# A nanobody against a clostridial L-rhamnose mutarotase

An arginine on a loop of the target stood out in a site rich in nonpolar and aromatic side chains, because it formed a salt bridge with the starting binder. The target was L-rhamnose mutarotase from Clostridia, and the binder was a nanobody of 117 residues. Every structure and outcome here was predicted by computation, and none was measured experimentally.

Target sequence: MERVAFRLKLRPGKKEEYKKMHDEIWPEMLAVLAEAKISNYTIWCSGDDLFGYYEVPDRNHSNRVLASSPVIARWNEVMANIYYPDIDPETGTVREMELMFKYNLTE

Starting nanobody: QVQLQESGGGLVQPGGSLRLSCAASGSVSSAAPMGWYRQAPGKQREPVAISYTEDVTDYAEPVKGRFTISRDNAQNKVYLQMNSLKPEDTAVYYCWLQRFILTPGSWGQGTQVTVSS

Predicted starting complex, target first:
């Protein structure tokens, strides 16, 4: 099981819109996350900072599913004015965080 | 896999202009964010201009008003028009594409831009 924590930033004034988009998340988006086998996915907010955590058994599989999804393409378009990815220039992805502690994780 | 190929770099005098081009090939959605980063010698790679949609674009502060990003979604290309170039714009310019925040981005090989009198 791979465990990923990452950071994003909200665009100014977009917190309520971000929350609404996730509270009313498209059923198609949930289906894509399930196909990617993403689980225990939570997103947390402090000020304009967003922090995400998820689990996935195979990141290569999830990357293929997500990268080829027309649902993801539509989601990107809607979300583009809501958050700023704050890409890590070393990796070209969102900024991931190092795991510092785990307790009672299932396999 | 997405492959990115940049072109249009070169040597130019201060105040001059260049236009960079990047073509994306492979399995690419026409709505994927695309843009440009740059890396000067001894510095970290930094964002320059990113087109998320036709209407949503971010520019780095030092280039705002001088650089313009545009896209051709039919051909999966992105362009960077660079005007009023300064010596501080000297860097390797990298094309970048990412389909989703949870997936890896892709980088081109880079194209050198040198601004010198």
């Amino acid at each position: 099981m791979e465990r990923v924590a990452f950071r994003l930033k909200l665009r100014p004034g977009k917190k309520e819109e971000y929350k609404k988009m996730h509270d009313e998340i498209w059923p198609e988006m949930l289906a894509v996350l399930a196909e990617a086998k993403i689980s225990n996915y939570t997103i947390w907010c402090s000020g304009d900072d967003l922090f995400g955590y998820y689990e996935v058994p195979d990141r290569n599989h999830s990357n293929r599913v997500l990268a080829s999804s027309p649902v993801i393409a539509r989601w990107n378009e809607v979300m583009a004015n809501i958050y700023y990815p704050d890409i890590d220039p070393e990796t070209g992805t969102v900024r991931e965080m190092e795991l510092m502690f785990k307790y009672n994780l299932t396999e | 896999q997405v492959q990115l190929q940049e072109s249009g770099g070169g040597l130019v005098q201060p105040g001059g202009s260049l236009r960079l081009s990047c073509a994306a090939s492979g399995s690419v959605s026409s709505a994927a964010p695309m843009g440009w980063y740059r890396q000067a010698p001894g510095k970290q790679r930094e964002p320059v201009a990113i087109s998320y949609t036709e209407d949503v674009t971010d520019y780095a502060e030092p280039v705002k008003g001088r650089f313009t990003i545009s896209r051709d979604n039919a051909q999966n290309k992105v362009y960077l028009q660079m005007n009023s170039l300064k010596p501080e714009d000297t860097a390797v310019y990298y094309c970048w594409l990412q389909r989703f925040i949870l997936t890896p981005g892709s980088w081109g090989q880079g194209t050198q831009v040198t601004v010198s009198s």

Residues are numbered sequentially along each chain, without an antibody numbering scheme. The arginine was target R11, and its partner was D58 in the nanobody's CDR2. Nearby, CDR2 lay against the target helix carrying E77, A80 and N81. CDR3 reached from target L66 and I72, across a pocket lined by F6, L8, Y41, Y54 and Y83, to the loop around G92.

All replacements were in the nanobody. Each variant was built on the reference, the best design up to that point, and compared with it.

## The CDR1 edge and the CDR3 tip

S29L replaced a CDR1 serine that only grazed target A73. Predicted binding was essentially unchanged, and the starting design remained the reference. The leucine rested against target S68, and binder I101 picked up target P85. Position 29 probably lay too near the rim for extra nonpolar surface to matter much.

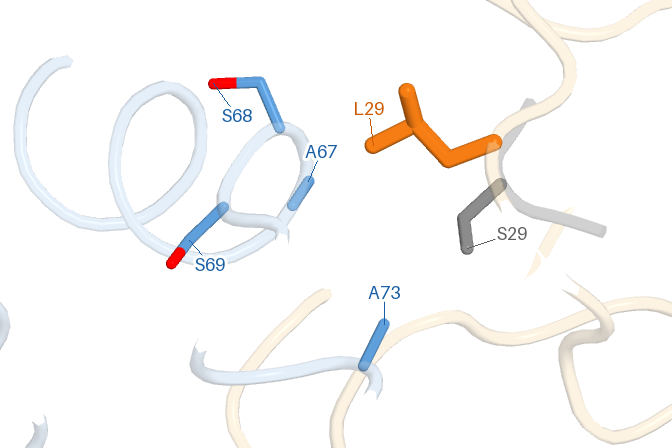
S29L beside target A67, S68, S69 and A73, with the old side chain in gray, the new one in orange and target residues in blue. Each close-up shows one of several predicted models, with close polar atoms joined by dashes; the text counts only contacts that most of the models share.

L102Q put an amide where the CDR3 leucine had nestled among target F6, Y41 and Y54. It was predicted to diminish binding and was dropped. The nanobody could no longer be placed reliably on the target. Glutamine is costly to strip of water, and this aromatic pocket probably offered little in return.

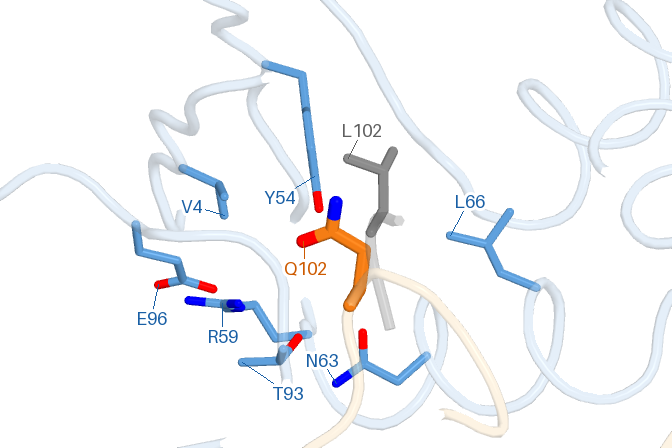
L102Q with target Y54, R59, N63 and L66.

S29F+D58S+I101L changed the serine near target A73, the aspartate that paired with R11 and touched Y84, and the isoleucine against L8, Y83 and V94. The modelled interface deteriorated sharply, and the set was discarded. No dependable binding geometry emerged. Losing the salt bridge or reshaping residue 101 could have been responsible, but the effects could not be separated.

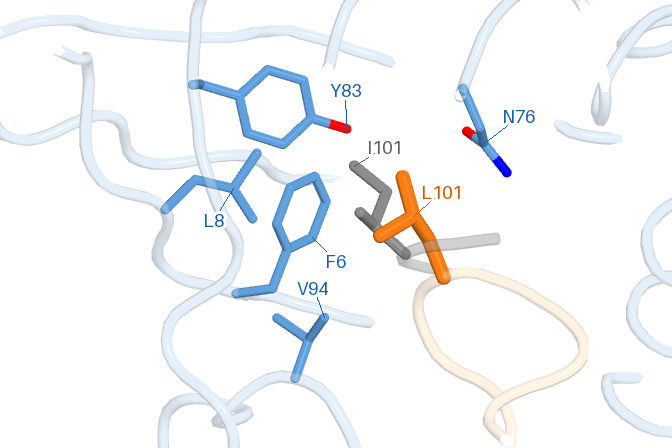
I101L with target F6, L8, Y83 and V94.

I101V removed one methyl group from that same isoleucine, which touched target L8, Y83 and V94. Predicted binding was improved, and this variant became the reference. Valine kept the same partners, so the contacts did not explain the gain. It may simply have fitted the space with less strain.

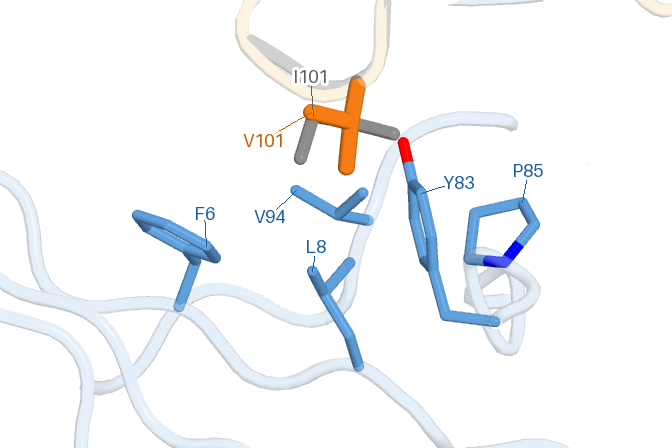
I101V with target F6, L8, Y83, P85 and V94.

L102V shortened the leucine that now met target L66 as well as F6, Y41 and Y54. Predicted binding was greatly reduced, so leucine stayed. The complex had no trustworthy arrangement. Valine is nonpolar, but it was probably too short to fill the space between the aromatic rings.

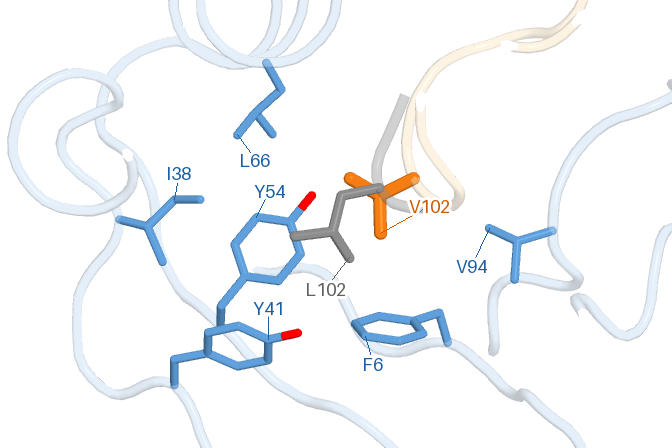
L102V with target F6, Y41, Y54 and L66.

## The flanks and core of CDR3

A31P+A32S+G105M altered an alanine against target A73 and E77, its neighbor with no lasting target contact, and a CDR3 glycine that lightly brushed G92 and T93. The combination was predicted to diminish binding severely and was not kept. Its placement on the target was uncertain. Proline restricts the backbone and methionine adds bulk where glycine had none, so more than one cause was plausible.

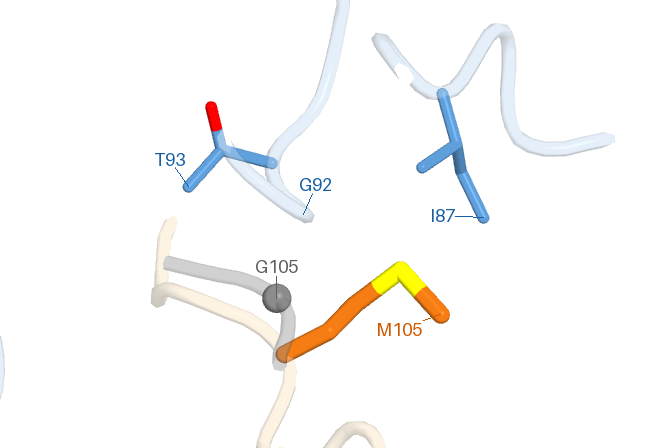
G105M with target I87, G92 and T93.

W96M replaced the tryptophan at the base of CDR3, which leaned on target I87 and hydrogen-bonded to the backbone of G92. The modelled interface deteriorated markedly, and tryptophan was retained. No reliable complex was obtained. Methionine has neither a broad, rigid ring nor an NH donor in its side chain, and both probably helped to hold the target loop.

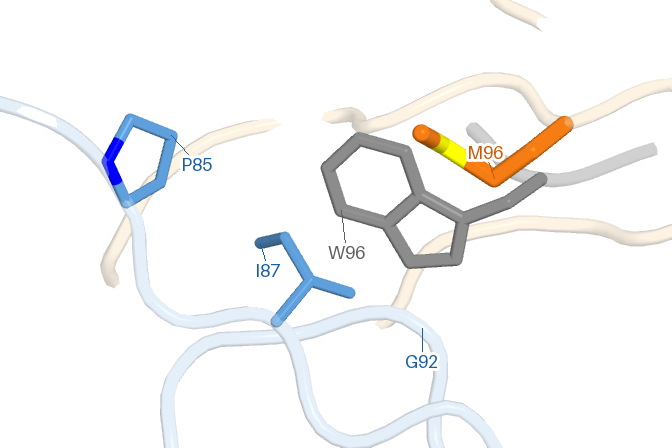
W96M with target P85, I87 and G92.

S30G+D58S+V101N changed a serine without a stable target contact, the partner of target R11, and the valine against L8, Y83 and V94. Predicted binding was much reduced, and the reference stood. The nanobody's position was left unresolved. D58S had now appeared in two poor variants, but both also altered residue 101, so the worth of the salt bridge remained unknown.

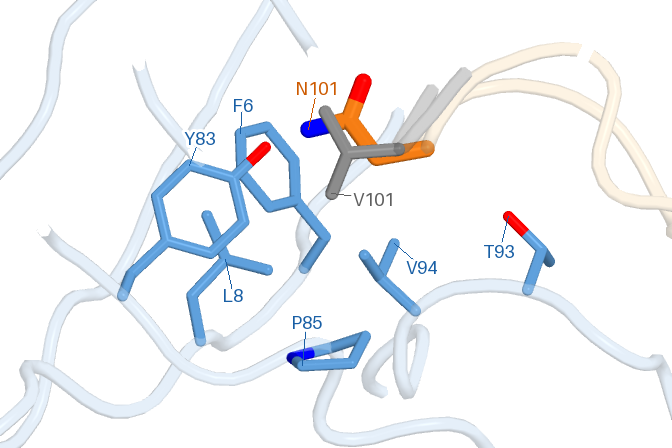
V101N with target F6, L8, Y83 and V94.

F100M exchanged the phenylalanine lying against target L66 and I72 for a flexible chain. This was predicted to diminish binding substantially, and it was rejected. The model gave no convincing docked arrangement. As with W96M, nonpolar character alone seemed insufficient, and a flat ring probably covered this helical patch better.

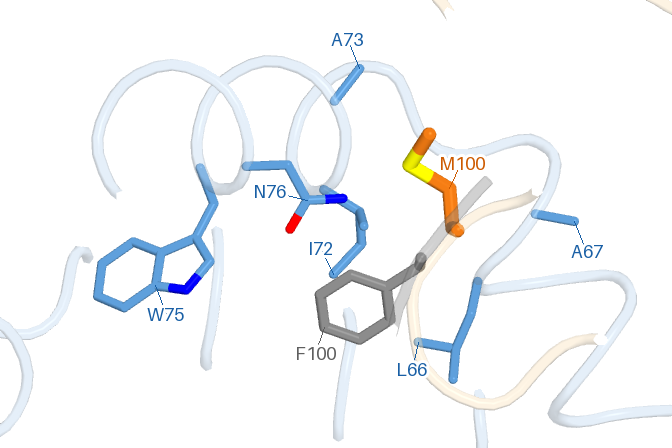
F100M with target L66, I72, W75 and N76.

## Around the target's P85 strand

Y52P replaced a CDR2 tyrosine that touched target P85. The modelled interface held about level, and the reference kept its tyrosine. Proline contacted target A80 instead, as did the neighboring binder T53. These new contacts may have offset the loss of the aromatic ring.

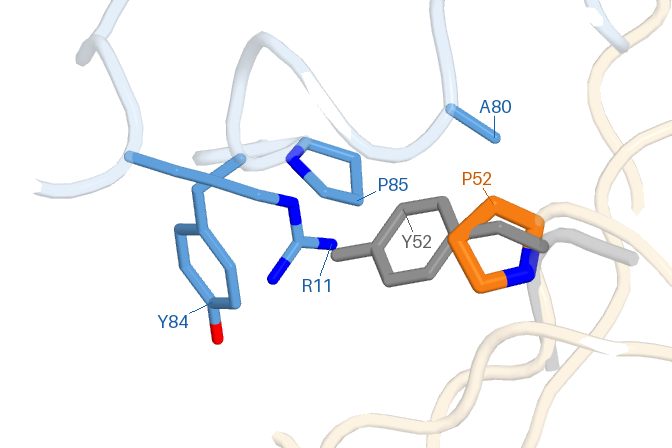
Y52P with target R11, A80, Y84 and P85.

V101A trimmed the valine against target L8, Y83 and V94 to a single methyl group. Predicted binding was strongly reduced, and valine remained. No well-defined complex resulted. Alanine probably left too much of the pocket empty, so the earlier gain from I101V did not reflect a general preference for small side chains.

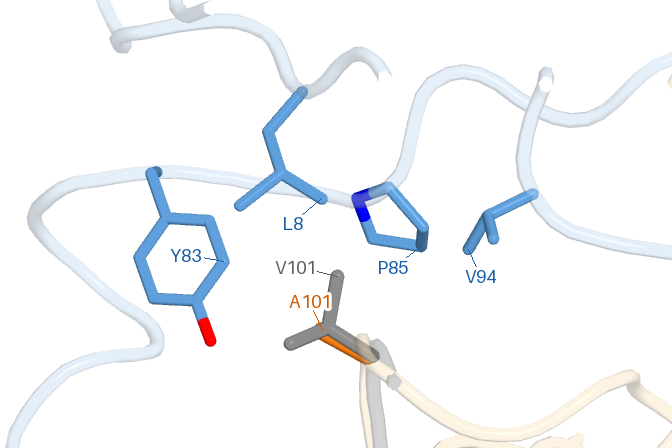
V101A with target L8, Y83, P85 and V94.

P33Y placed a tyrosine at a CDR1 position where proline had made no consistent target contact. It was predicted to boost binding greatly, and the variant became the reference. The ring settled against target N76 and P85. Elsewhere, the backbones of binder A31 and G105 gained hydrogen bonds to target N76 and T93, respectively, and binder T103 reached A67, while V101 lost V94. The tyrosine probably filled an unused space between helix and strand, helping the neighboring loops to seat.

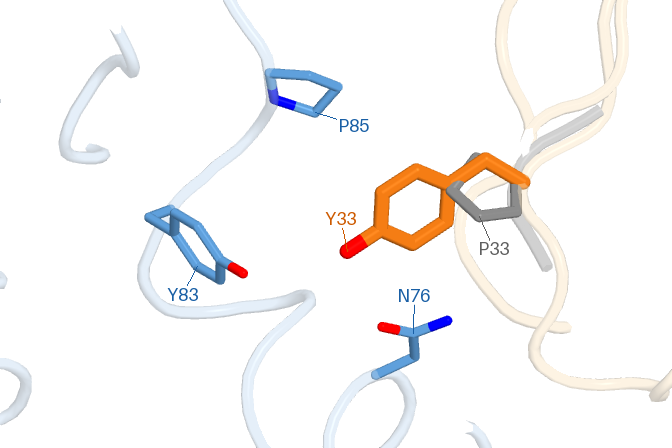
P33Y with target N76, Y83 and P85.

## CDR3 between the helices and the pocket

R99N replaced an arginine that touched target A67 and hydrogen-bonded through its own backbone to N76. The modelled interface improved, and N99 was carried into the reference. Asparagine preserved both interactions, while binder Y37 lost contact with target I87. The contacts offered no clear explanation. Arginine had no salt bridge here, so a shorter, neutral residue may have done the same job at less cost in flexibility.

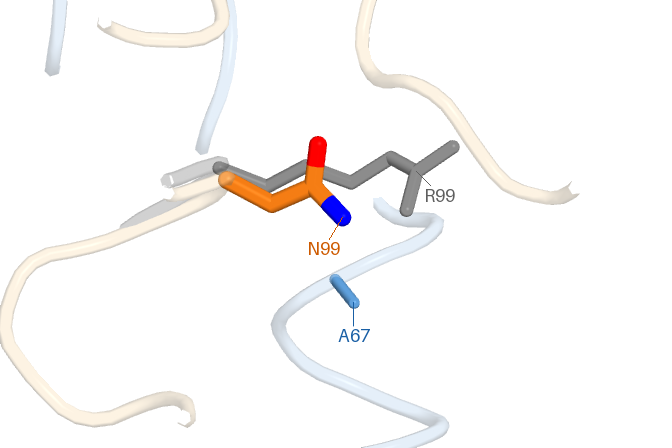
R99N beside target A67.

V101P introduced a ring at the valine that now touched target L8, Y83 and P85. Predicted binding was reduced, and the replacement was set aside. Proline kept Y83 and P85 but lost L8. Binder L102 also lost target L66, and the backbone hydrogen bond to target T93 passed from binder G105 to T103. Proline probably reached less deeply and shifted the loop around it.

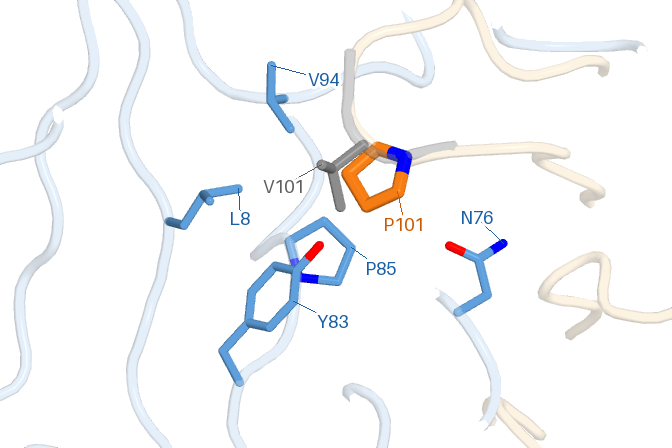
V101P with target L8, Y83 and P85.

S30M+Q98M+V101H changed a serine skimming target A73, a glutamine loosely touching P85, I87, T93 and V94, and the valine against L8, Y83 and P85. Together they were predicted to boost binding, and all three entered the reference.

Binder M30 had no persistent target contact, while M98 fitted against target P85, I87 and T93. H101 met target F6, L8 and Y83 and hydrogen-bonded to Y41 and Y83. Binder T103 lost target N63 and A67. Histidine offers a flat ring with polar nitrogens, which plausibly suited a pocket lined with tyrosines, and methionine plausibly suited the P85 and I87 surface. Neither was tested alone, so the gain belonged to the set.

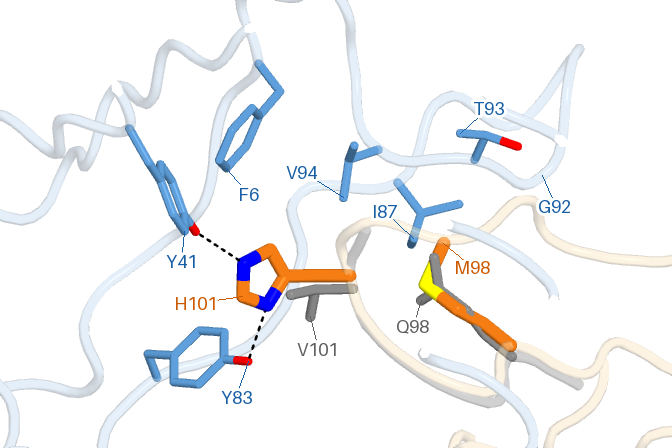
V101H and Q98M with target F6, Y41, Y83, I87, T93 and V94.

## CDR2, the G92 loop and the aromatic pocket

Y52L replaced the CDR2 tyrosine, which by now rested on target Y84. It was predicted to diminish binding and was not adopted. Leucine nevertheless touched target A80, Y84 and P85. Binder F100 gained target W75, and M98 traded T93 for V94. Touching more residues did not mean a better prediction, and the cause was unclear. An aromatic ring was not an obvious requirement, since proline had been tolerated in an earlier background.

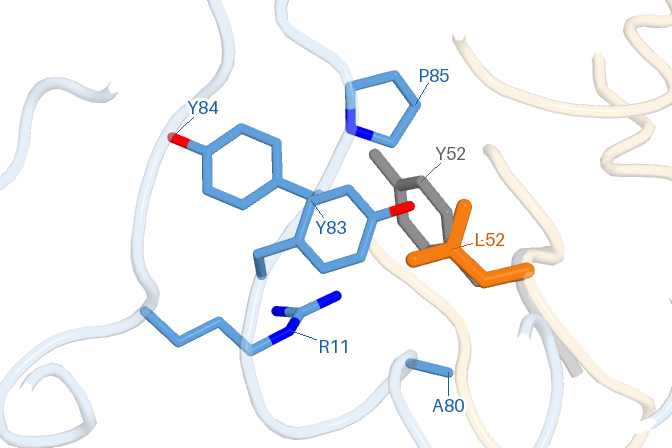
Y52L with target A80, Y83, Y84 and P85.

G105M, this time alone, added a side chain to the glycine whose backbone hydrogen-bonded to target T93 and to the backbone of G92. The modelled interface deteriorated badly, and glycine was kept. Methionine touched target I87 and G92 and preserved the backbone bond to G92, but the bond to T93 disappeared. Binder W96 lost its hydrogen bond to G92, and framework W107 lost both its packing and its hydrogen bond with target T91. The added bulk probably pushed the target loop away from the tryptophans.

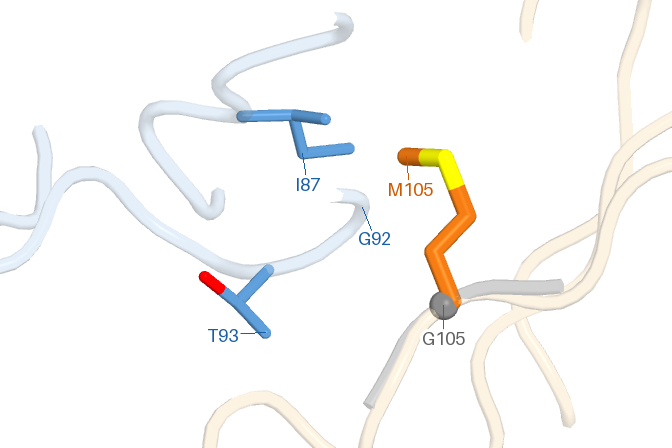
G105M with target I87, G92 and T93.

L102I moved the branch point of the leucine among target F6, Y41, Y54 and L66. Predicted binding was about the same, and the reference retained leucine. Isoleucine kept F6, Y54 and L66 but lost Y41, and binder W107 lost target P89. Taken with the glutamine and valine variants, this suggested that nonpolar volume mattered more here than exact branching.

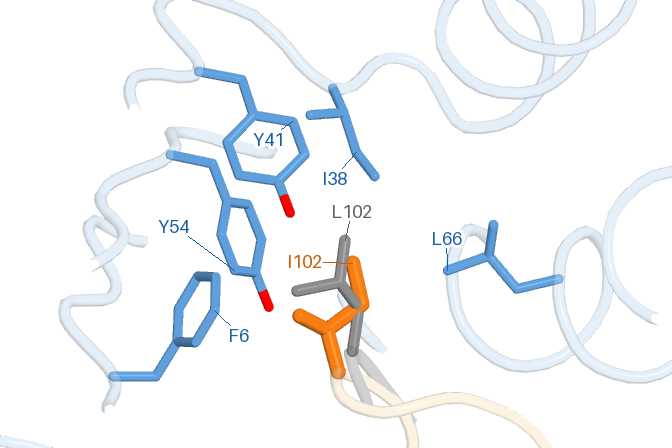
L102I with target F6, Y41, Y54 and L66.

A31N+M98Y+G105T altered three residues in contact with the target. The alanine touched A73 and E77 and made a backbone hydrogen bond to N76, the methionine lay on P85, I87 and T93, and the glycine bonded to G92 and T93. Predicted binding was steeply reduced, and the set was discarded.

Binder N31 kept only target A73, Y98 exchanged T93 for V94, and T105 merely grazed the loop, without glycine's hydrogen bonds. Binder N99 lost target A67, and W107 again lost its bond to T91. The resemblance to G105M suggested crowding at position 105, although the other replacements may have contributed.

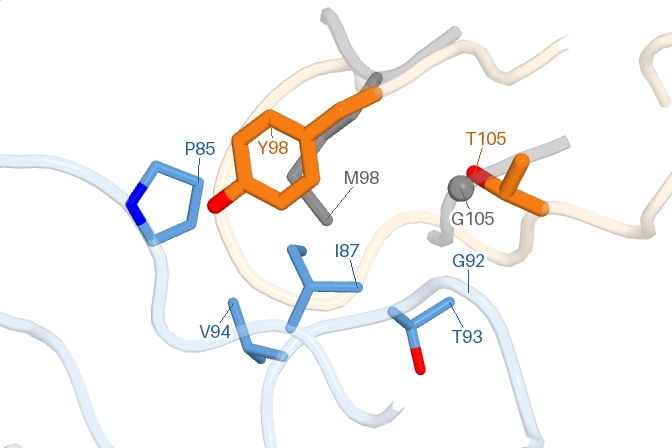
M98Y and G105T with target P85, I87, G92, T93 and V94.

## The whole interface

The best design carried S30M+P33Y+Q98M+R99N+I101H, with position 101 having passed through valine. Its predicted binding was greatly improved over the start, and its interface was modelled with confidence.

Final nanobody: QVQLQESGGGLVQPGGSLRLSCAASGSVSMAAYMGWYRQAPGKQREPVAISYTEDVTDYAEPVKGRFTISRDNAQNKVYLQMNSLKPEDTAVYYCWLMNFHLTPGSWGQGTQVTVSS

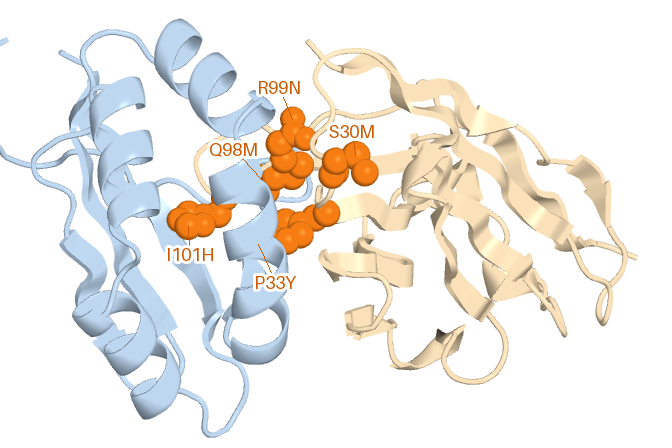
The final complex, with the target in pale blue, the nanobody in pale orange and side chains that differ from the start as orange spheres.

The predictions favored an interface carried by CDR3 and supported by CDR1. At binder position 100 they favored an aromatic ring against target L66 and I72, and at 102 a nonpolar side chain of leucine's size among F6, Y41 and Y54. Position 101 did well with valine, and with histidine bonding to target Y41 and Y83 in a design that also had M98 against P85 and I87. Tyrosine at binder position 33 gave the largest predicted gain, and in the final model it covered target N76 and P85 and hydrogen-bonded to N76 and Y83.

Along the target's G92 loop, the predictions favored tryptophan at binder position 96 and glycine at 105, with W107 close by. Asparagine was preferred to arginine at 99. Binder D58 kept its salt bridge to target R11, though its contribution was never isolated, and neither leucine at 29 nor proline at 52 made an appreciable difference.

The replacements to avoid, according to the predictions, were methionine for the rings at 96 and 100, alanine or proline at 101, valine or glutamine at 102, leucine at 52, and added bulk at 105.